Substitutions in a nanobody modelled against a DUF3224 domain-containing protein

Target, a DUF3224 domain-containing protein from Actinomycetota: MTTTRATFEIHLTPIPAGEIEGAIGRFDFTKTWSGGVEGTSRGLMLSGGDPTAGAAGYVAVEVVEATVDGRKGTFLLQQLGTMGTDGQRLDYVVVPGSGTADLTGLTGAVALSVEDGRHEVELTYELP

Starting nanobody, numbered sequentially along the chain: QVQLVETGGGLVQPGGSLRLSCTASGFTFSSYSMYWVRQAPGKGLEWLSGISGSGSTTSYARSVKGRFTISRDNAKNTLYLQMNSLQPDDTAVYFCVKQDSDKPGHEFSFYWGQGTQVTVSS

Here is the predicted structure of the unmutated complex.
């Protein structure tokens, strides 16, 4: 079990949701990762609820092309995020079996915090 | 303290134009993606357009592509939405939205302005 720290910058791009537009938001996103995870990712986010009313949620999946503590490959991350009046919860994990190259067999979880506009990440992971 | 103040809404006839402005303060404006989102009466939120911090990347919902133009002036801390060829179904409250709230614990975290009403009616 290894922990590494990183940051990322993210940009969300809204895309049409078709018949469910208005109930569900769709976004493409990209990230640039720095630190213990260094590279880029791109993904898809679906959101629901009304954040102006203080209650919303989202799911996301992203492909990461990166070096993790010097080991290069790709992997997928998945998220389930919720917000409510009593705070926010986030499950942010490596998709099992998704690692390639030097990241084959990667498992792990991400803790995210945003401090002064920075997306700060703690990845706790294992490699075989 | 983050503030987003929308202006430029109002009543306009079909086929008309409006330019919405959003003046930002309390954060480094050029570092954040910004968005326009609308809510029509009795409807959910529709994310219309986004723009990267530098202004180099923009995106549009299909319903407004070709009619609406997002832009920003980072020297004036101001986000814009130029709306042309307005139709009655563009009637909504239009919100200026900043990526990342003050207390985010996840990535779908935004700071919302109070919104400005746009009414398209003959």
């Amino acid at each position: 079990m290894t922990t590494t720290r990183a940051t990322f910058e993210i940009h969300l791009t809204p895309i049409p949701a078709g018949e469910i537009e208005g109930a569900i938001g769709r976004f493409d996103f990209t990230k640039t990762w720095s630190g213990g995870v260094e590279g880029t990712s791109r993904g898809l986010m679906l959101s629901g609820g009304d954040p102006t009313a203080g209650a919303a949620g989202y799911v996301a999946v992203e492909v990461v092309e990166a070096t993790v503590d010097g080991r290069k490959g790709t992997f997928l991350l998945q998220q389930l995020g919720t917000m409510g009046t009593d705070g926010q919860r986030l499950d942010y994990v490596v998709v099992p079996g998704s690692g390639t190259a030097d990241l084959t067999g990667l498992t792990g979880a991400v803790a995210l915090s945003v401090e002064d506009g920075r997306h700060e990440v703690e990845l706790t992971y294992e490699l075989p | 303290q983050v503030q987003l103040v929308e202006t430029g809404g109002g009543l306009v006839q079909p086929g008309g134009s409006l330019r919405l402005s959003c003046t930002a303060s309390g954060f480094t404006f050029s570092s954040y993606s910004m968005y326009w989102v609308r809510q029509a009466p009795g409807k959910g939120l529709e994310w219309l357009s986004g723009i990267s911090g530098s202004g180099s990347t923009t995106s549009y919902a299909r319903s407004v592509k070709g009619r609406f133009t997002i832009s920003r002036d980072n020297a004036k801390n101001t986000l814009y939405l130029q709306m042309n060829s307005l139709q009655p179904d563009d009637t909504a409250v239009y919100f200026c939205v900043k990526q990342d709230s003050d207390k985010p614990g996840h990535e779908f975290s935004f700071y919302w302005g109070q919104g400005t009403q746009v009414t398209v009616s003959s």

All structures and effects on binding were computed from a model's assessment of the interface, not measured.

(1) With Pro104→Gln and Glu107→Ala in CDR3, the candidate was expected to be a weaker binder. Pro104 had rested against target Val114, while Glu107 had formed a salt bridge with target Lys31 and a hydrogen bond with Gln79. Alanine can supply neither bond, but the complex was too uncertain to show new contacts.

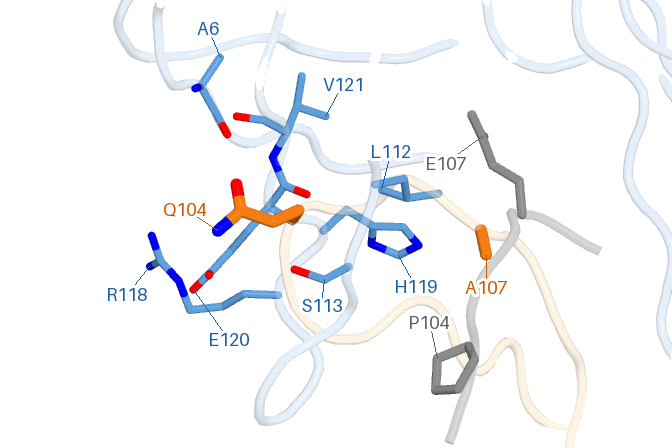
Pro104→Gln and Glu107→Ala on the earlier pose, with old side chains gray, new ones orange and target residues, including Leu112 and His119, blue. Here and below, any dashes link polar atoms that lie close in one sampled model; the text goes by what most predictions agree on, which may be fewer bonds.

(2) Ser33→Gly, Thr57→Arg and Phe108→Leu, spread across the CDRs, were expected to weaken binding. Ser33 and Thr57 had engaged target His11, and Phe108 had lain against target Phe27, Met45, Ser47 and Tyr58. No reliable placement emerged, possibly because the serine hydroxyl or the aromatic ring was lost.

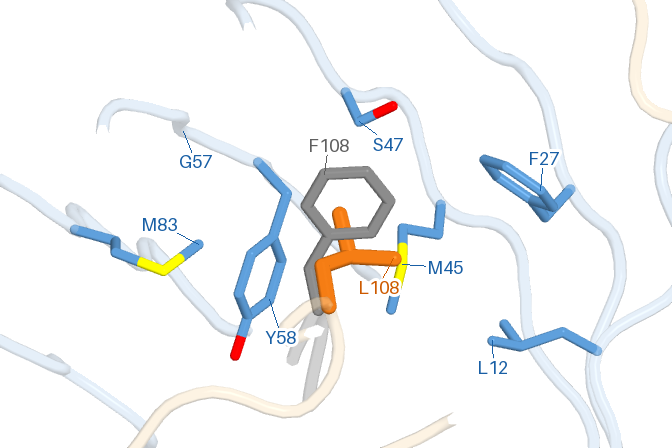
Phe108→Leu among target Phe27, Met45 and Tyr58.

(3) Ser33→His in CDR1 left expected binding about the same, and was not kept. A hydrogen bond to the backbone of target Ile10 replaced that to His11, perhaps an even exchange. Binder His106 also lost contact with target Leu90.

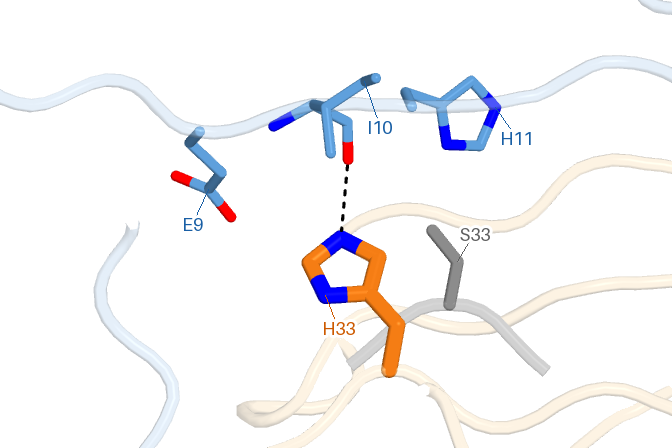
Ser33→His beside target Glu9, Ile10 and His11.

(4) The CDR3 substitutions Gln99→Val and Glu107→His gave a candidate expected to be a weaker binder. Gln99 had leaned on target Leu12, and histidine removed the negative charge facing target Lys31. Either change could have mattered, as the binding mode was unresolved.

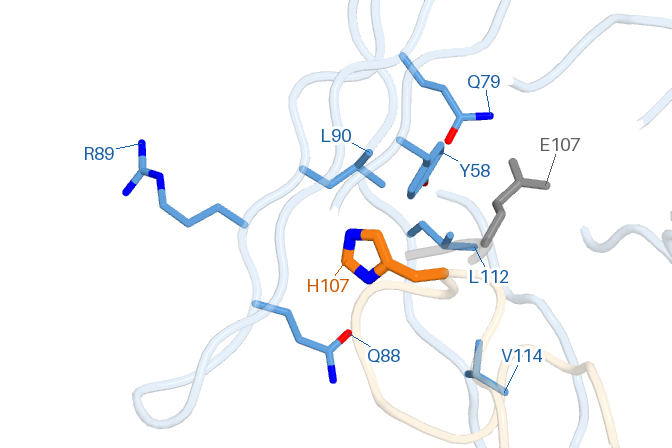
Glu107→His on the earlier pose, near target Tyr58, Gln79 and Leu90.

(5) For Tyr32→Ser, Pro104→Arg and Glu107→Pro, the expectation was a weaker binder. The original residues had met target Gly117, Val114 and Lys31, respectively. Proline lacks both a carboxylate and a backbone NH and may have distorted CDR3, although no dependable structure was available to show this.

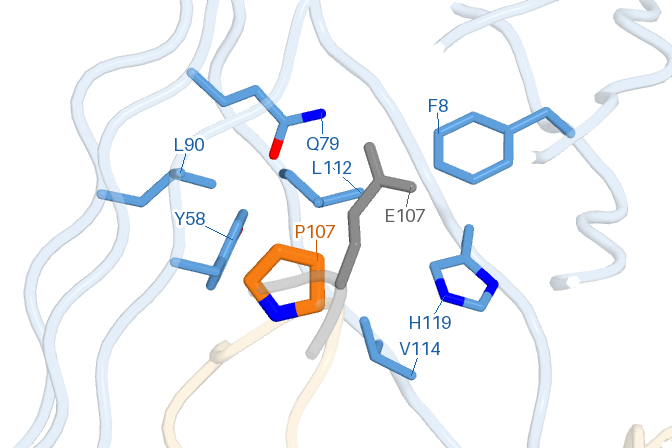
Glu107→Pro near target Phe8, Tyr58 and Gln79.

(6) Lys103→Gly in CDR3 was expected to make a stronger binder, which became the parent sequence. The lysine backbone had hydrogen-bonded to target Gln88, whereas glycine only grazed Gln88 and Val114. The nanobody shifted, gaining hydrogen bonds from Ser31 to the target Asp116 backbone and from Ser52 to target Glu9, while losing contacts that included the bond from Asp100 to target His119. Glycine's flexibility may have allowed this reseating.

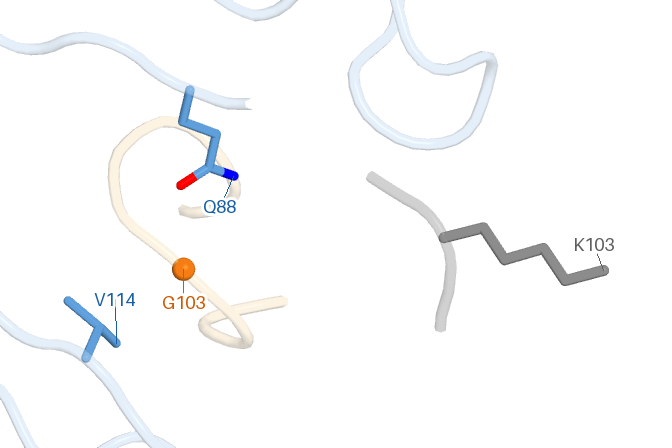
Lys103→Gly near target Gln88 and Val114, with the old binder superimposed on the new pose.

(7) The Tyr32→Arg candidate was expected to be a much weaker binder. This CDR1 tyrosine had both covered and hydrogen-bonded to the target's Asp116–Gly117 loop. The variant could not be placed reliably, suggesting that a positive charge was no substitute for the ring and hydroxyl, even beside an aspartate.

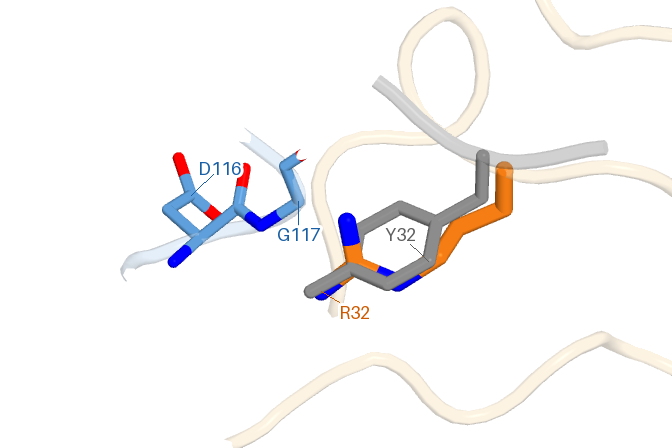
Tyr32→Arg beside target Asp116 and Gly117.

(8) Combining Tyr32→Thr, Gly53→Gln and Gly103→Leu sharply weakened expected binding. Threonine probably lacked tyrosine's reach toward target Asp116, and bulk was added where the glycines had skimmed target Glu9, Gln88 and Val114. The uncertain complex left these effects unseparated.

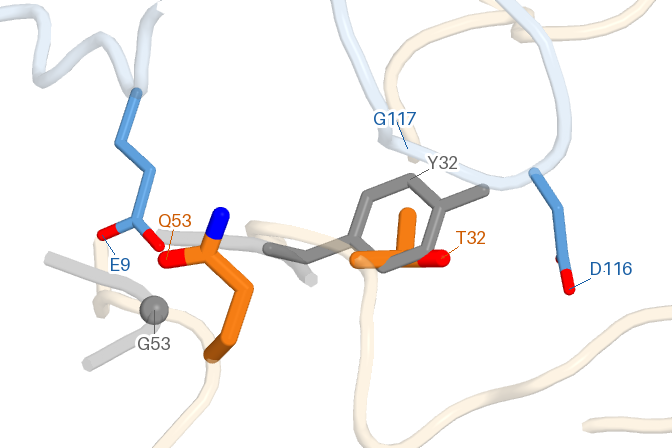
Tyr32→Thr and Gly53→Gln with target Glu9, Asp116 and Gly117.

(9) Gln99→Tyr with Gly105→Trp was expected to yield a far weaker binder. Gln99 had brushed target Ile10 and Leu12, and Gly105 target Pro51 and Tyr58. Large aromatic groups may have crowded CDR3, but no trustworthy arrangement was obtained.

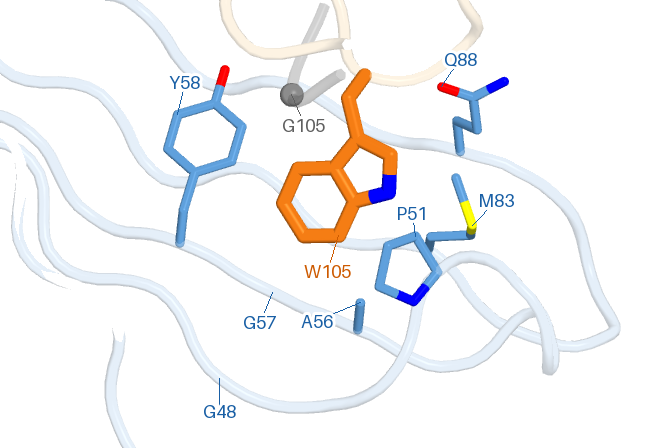
Gly105→Trp near target Pro51, Tyr58 and Met83.

(10) Carrying Ser31→Arg in CDR1 and His106→Gln in CDR3, this candidate was expected to be a much stronger binder and became the parent sequence. Arg31 gave up serine's hydrogen bond to the target Asp116 backbone but reached Arg118 as well as Gly117. Gln106 stayed against target Met83 without histidine's hydrogen bond to Gln88. These contacts did not explain so large a gain, and neither substitution was tested alone.

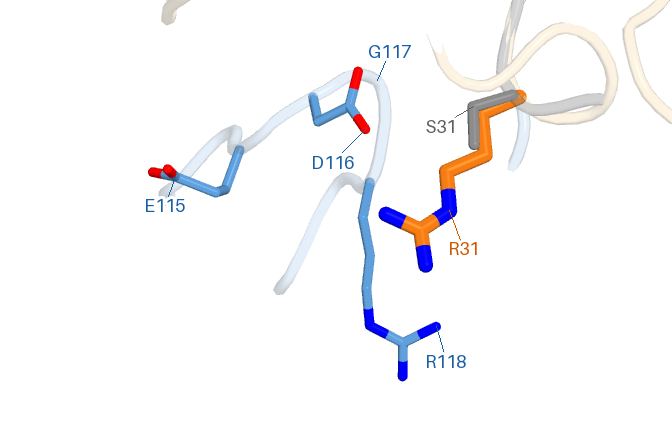
Ser31→Arg alongside target Asp116, Gly117 and Arg118.

(11) After Tyr32→Phe, Tyr35→Asp and Gly53→Ile, a much weaker binder was expected. Tyr35 had lain across target His11 and Leu12 and hydrogen-bonded to the Leu12 backbone, a role probably ill suited to short, charged aspartate. Binder position 32 also lost its hydroxyl, and position 53 gained bulk near target Glu9. The new contacts could not be established.

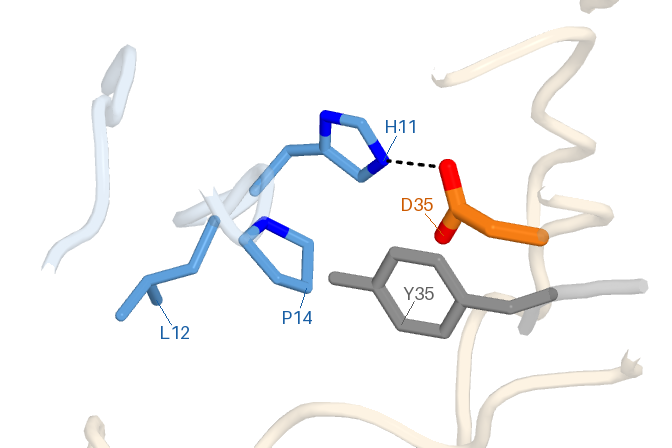
Tyr35→Asp facing target His11, Leu12 and Pro14.

(12) Arg31→Tyr alone was expected to make a far weaker binder. Tyrosine contacted target Asp116 and Arg118, where arginine had contacted Gly117 and Arg118. Since serine had also been less favorable in its own background, positive charge near the target's acidic Glu115 and Asp116 may have mattered more than this small change in contacts.

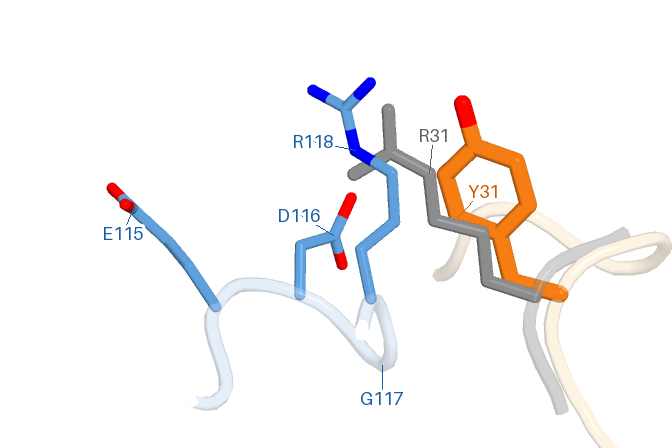
Arg31→Tyr alongside target Glu115, Asp116 and Arg118.

(13) Ser54→Asn in CDR2 and Gly105→Ile in CDR3 were together expected to weaken binding greatly. Asn54 preserved the hydrogen bonding to target Glu9. Whereas glycine had scarcely met target Tyr58, Ile105 pressed against a patch including Pro51, Tyr58 and Met83, and binder Gln106 lost its contact with Met83. Broader contact thus did not ensure a better predicted fit.

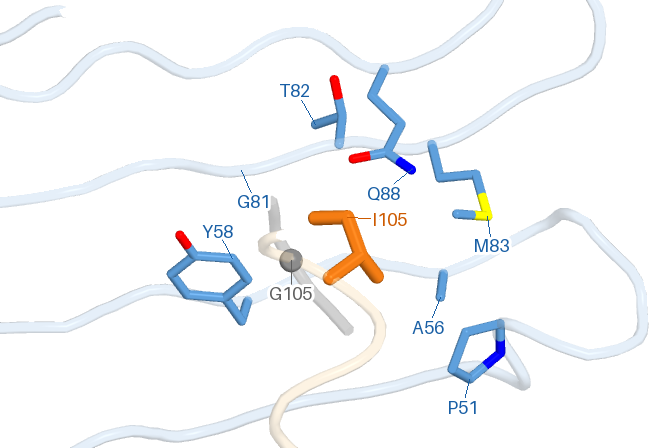
Gly105→Ile among target Pro51, Tyr58, Met83 and Gln88.

(14) The Ile51→Leu candidate was expected to bind about as well as the parent sequence, which was retained. Both side chains made only glancing contact with target His11, suggesting that this CDR2 position was indifferent to the exchange of isomers.

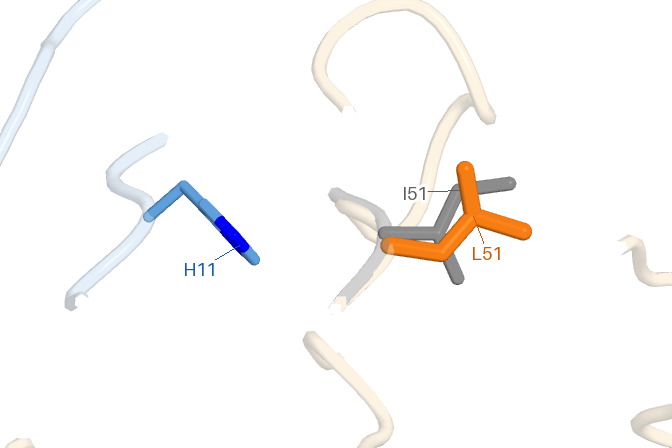
Ile51→Leu near target His11.

(15) Ile51→Leu, Gln99→His and Glu107→Asp produced a candidate expected to be a stronger binder, and it became the parent sequence. His99 settled against target Leu12, which glutamine had only brushed. Glu107, by then engaging target Leu12 and His119 rather than Lys31, gave way to an aspartate with little contact. Binder Asp102 gained a hydrogen bond to the target Gly117 backbone, and binder Gln106 exchanged target Met83 for Ile10. Because Ile51→Leu alone had been neutral, one or both CDR3 substitutions probably accounted for the gain.

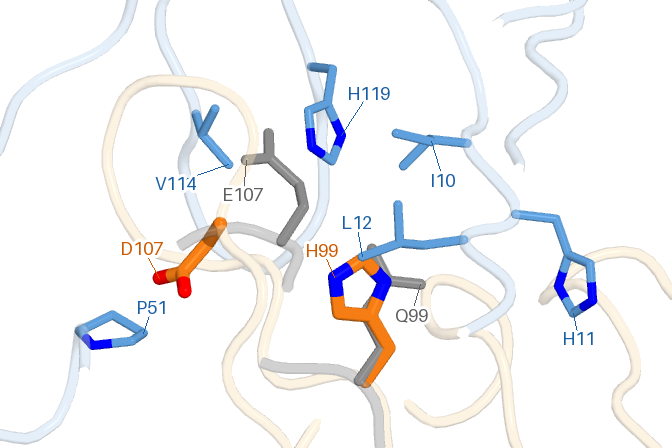
Gln99→His and Glu107→Asp near target Ile10, Leu12 and His119.

(16) With Ser54→His, a much weaker binder was expected. Hydrogen bonding to target Glu9 persisted, so the local contacts did not explain the decline. The nanobody did shift, perhaps to accommodate the larger ring in CDR2.

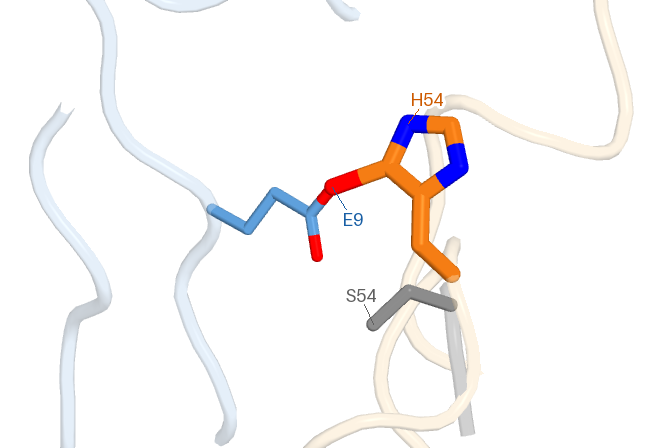
Ser54→His beside target Glu9.

(17) Tyr32→Phe was expected to give a weaker binder. The ring still lay against target Asp116 and Gly117, but the hydrogen bonds to both disappeared, as did that from binder Asp102 to Gly117. This pointed to a contribution from the hydroxyl itself.

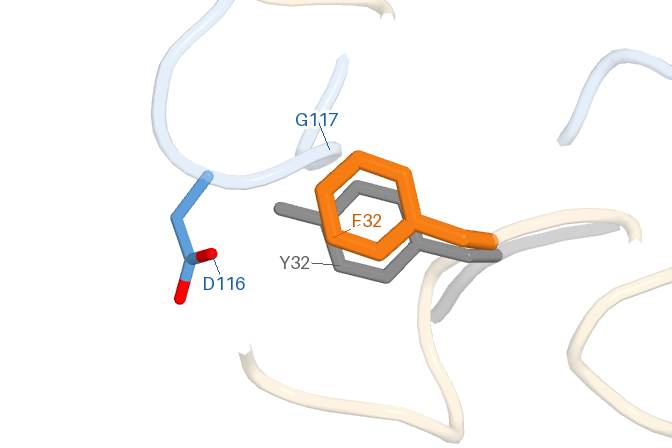
Tyr32→Phe beside target Asp116 and Gly117.

Candidate 15 was the best overall and was expected to be a much stronger binder than the starting nanobody, with a confidently modelled interface. It carried Ser31→Arg, Ile51→Leu, Gln99→His, Lys103→Gly, His106→Gln and Glu107→Asp.

Final sequence: QVQLVETGGGLVQPGGSLRLSCTASGFTFSRYSMYWVRQAPGKGLEWLSGLSGSGSTTSYARSVKGRFTISRDNAKNTLYLQMNSLQPDDTAVYFCVKHDSDGPGQDFSFYWGQGTQVTVSS

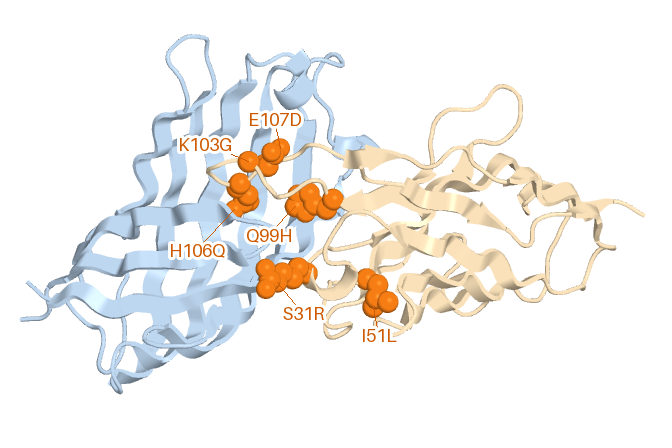
The final complex, with the target pale blue, the binder pale orange and side chains differing from the start as orange spheres.

The predictions favored a binder that gripped the target's Asp116–Gly117 loop with arginine at position 31, salt-bridged to Asp116 in the final model, and tyrosine at 32, supplying both ring and hydroxyl. Along the target's Glu9–Leu12 strand, the preferred design placed small hydrogen-bonding residues at 33 and 54, with Tyr35 and His99 against target Leu12. Histidine was tolerated at 33 but not at 54. In CDR3, aromatic Phe108 and Phe110 covered the hydrophobic surface formed by target Pro14, Phe27, Met45 and Tyr58, polar Gln106 hydrogen-bonded to target Lys31 and Gln79, and glycine was preferred to lysine at 103.

The predictions disfavored the tested replacements of binder Arg31 and Tyr32. They also went against bulk at 53 or 105 and loss of the acid at 107, although those changes were seen only in combination with others.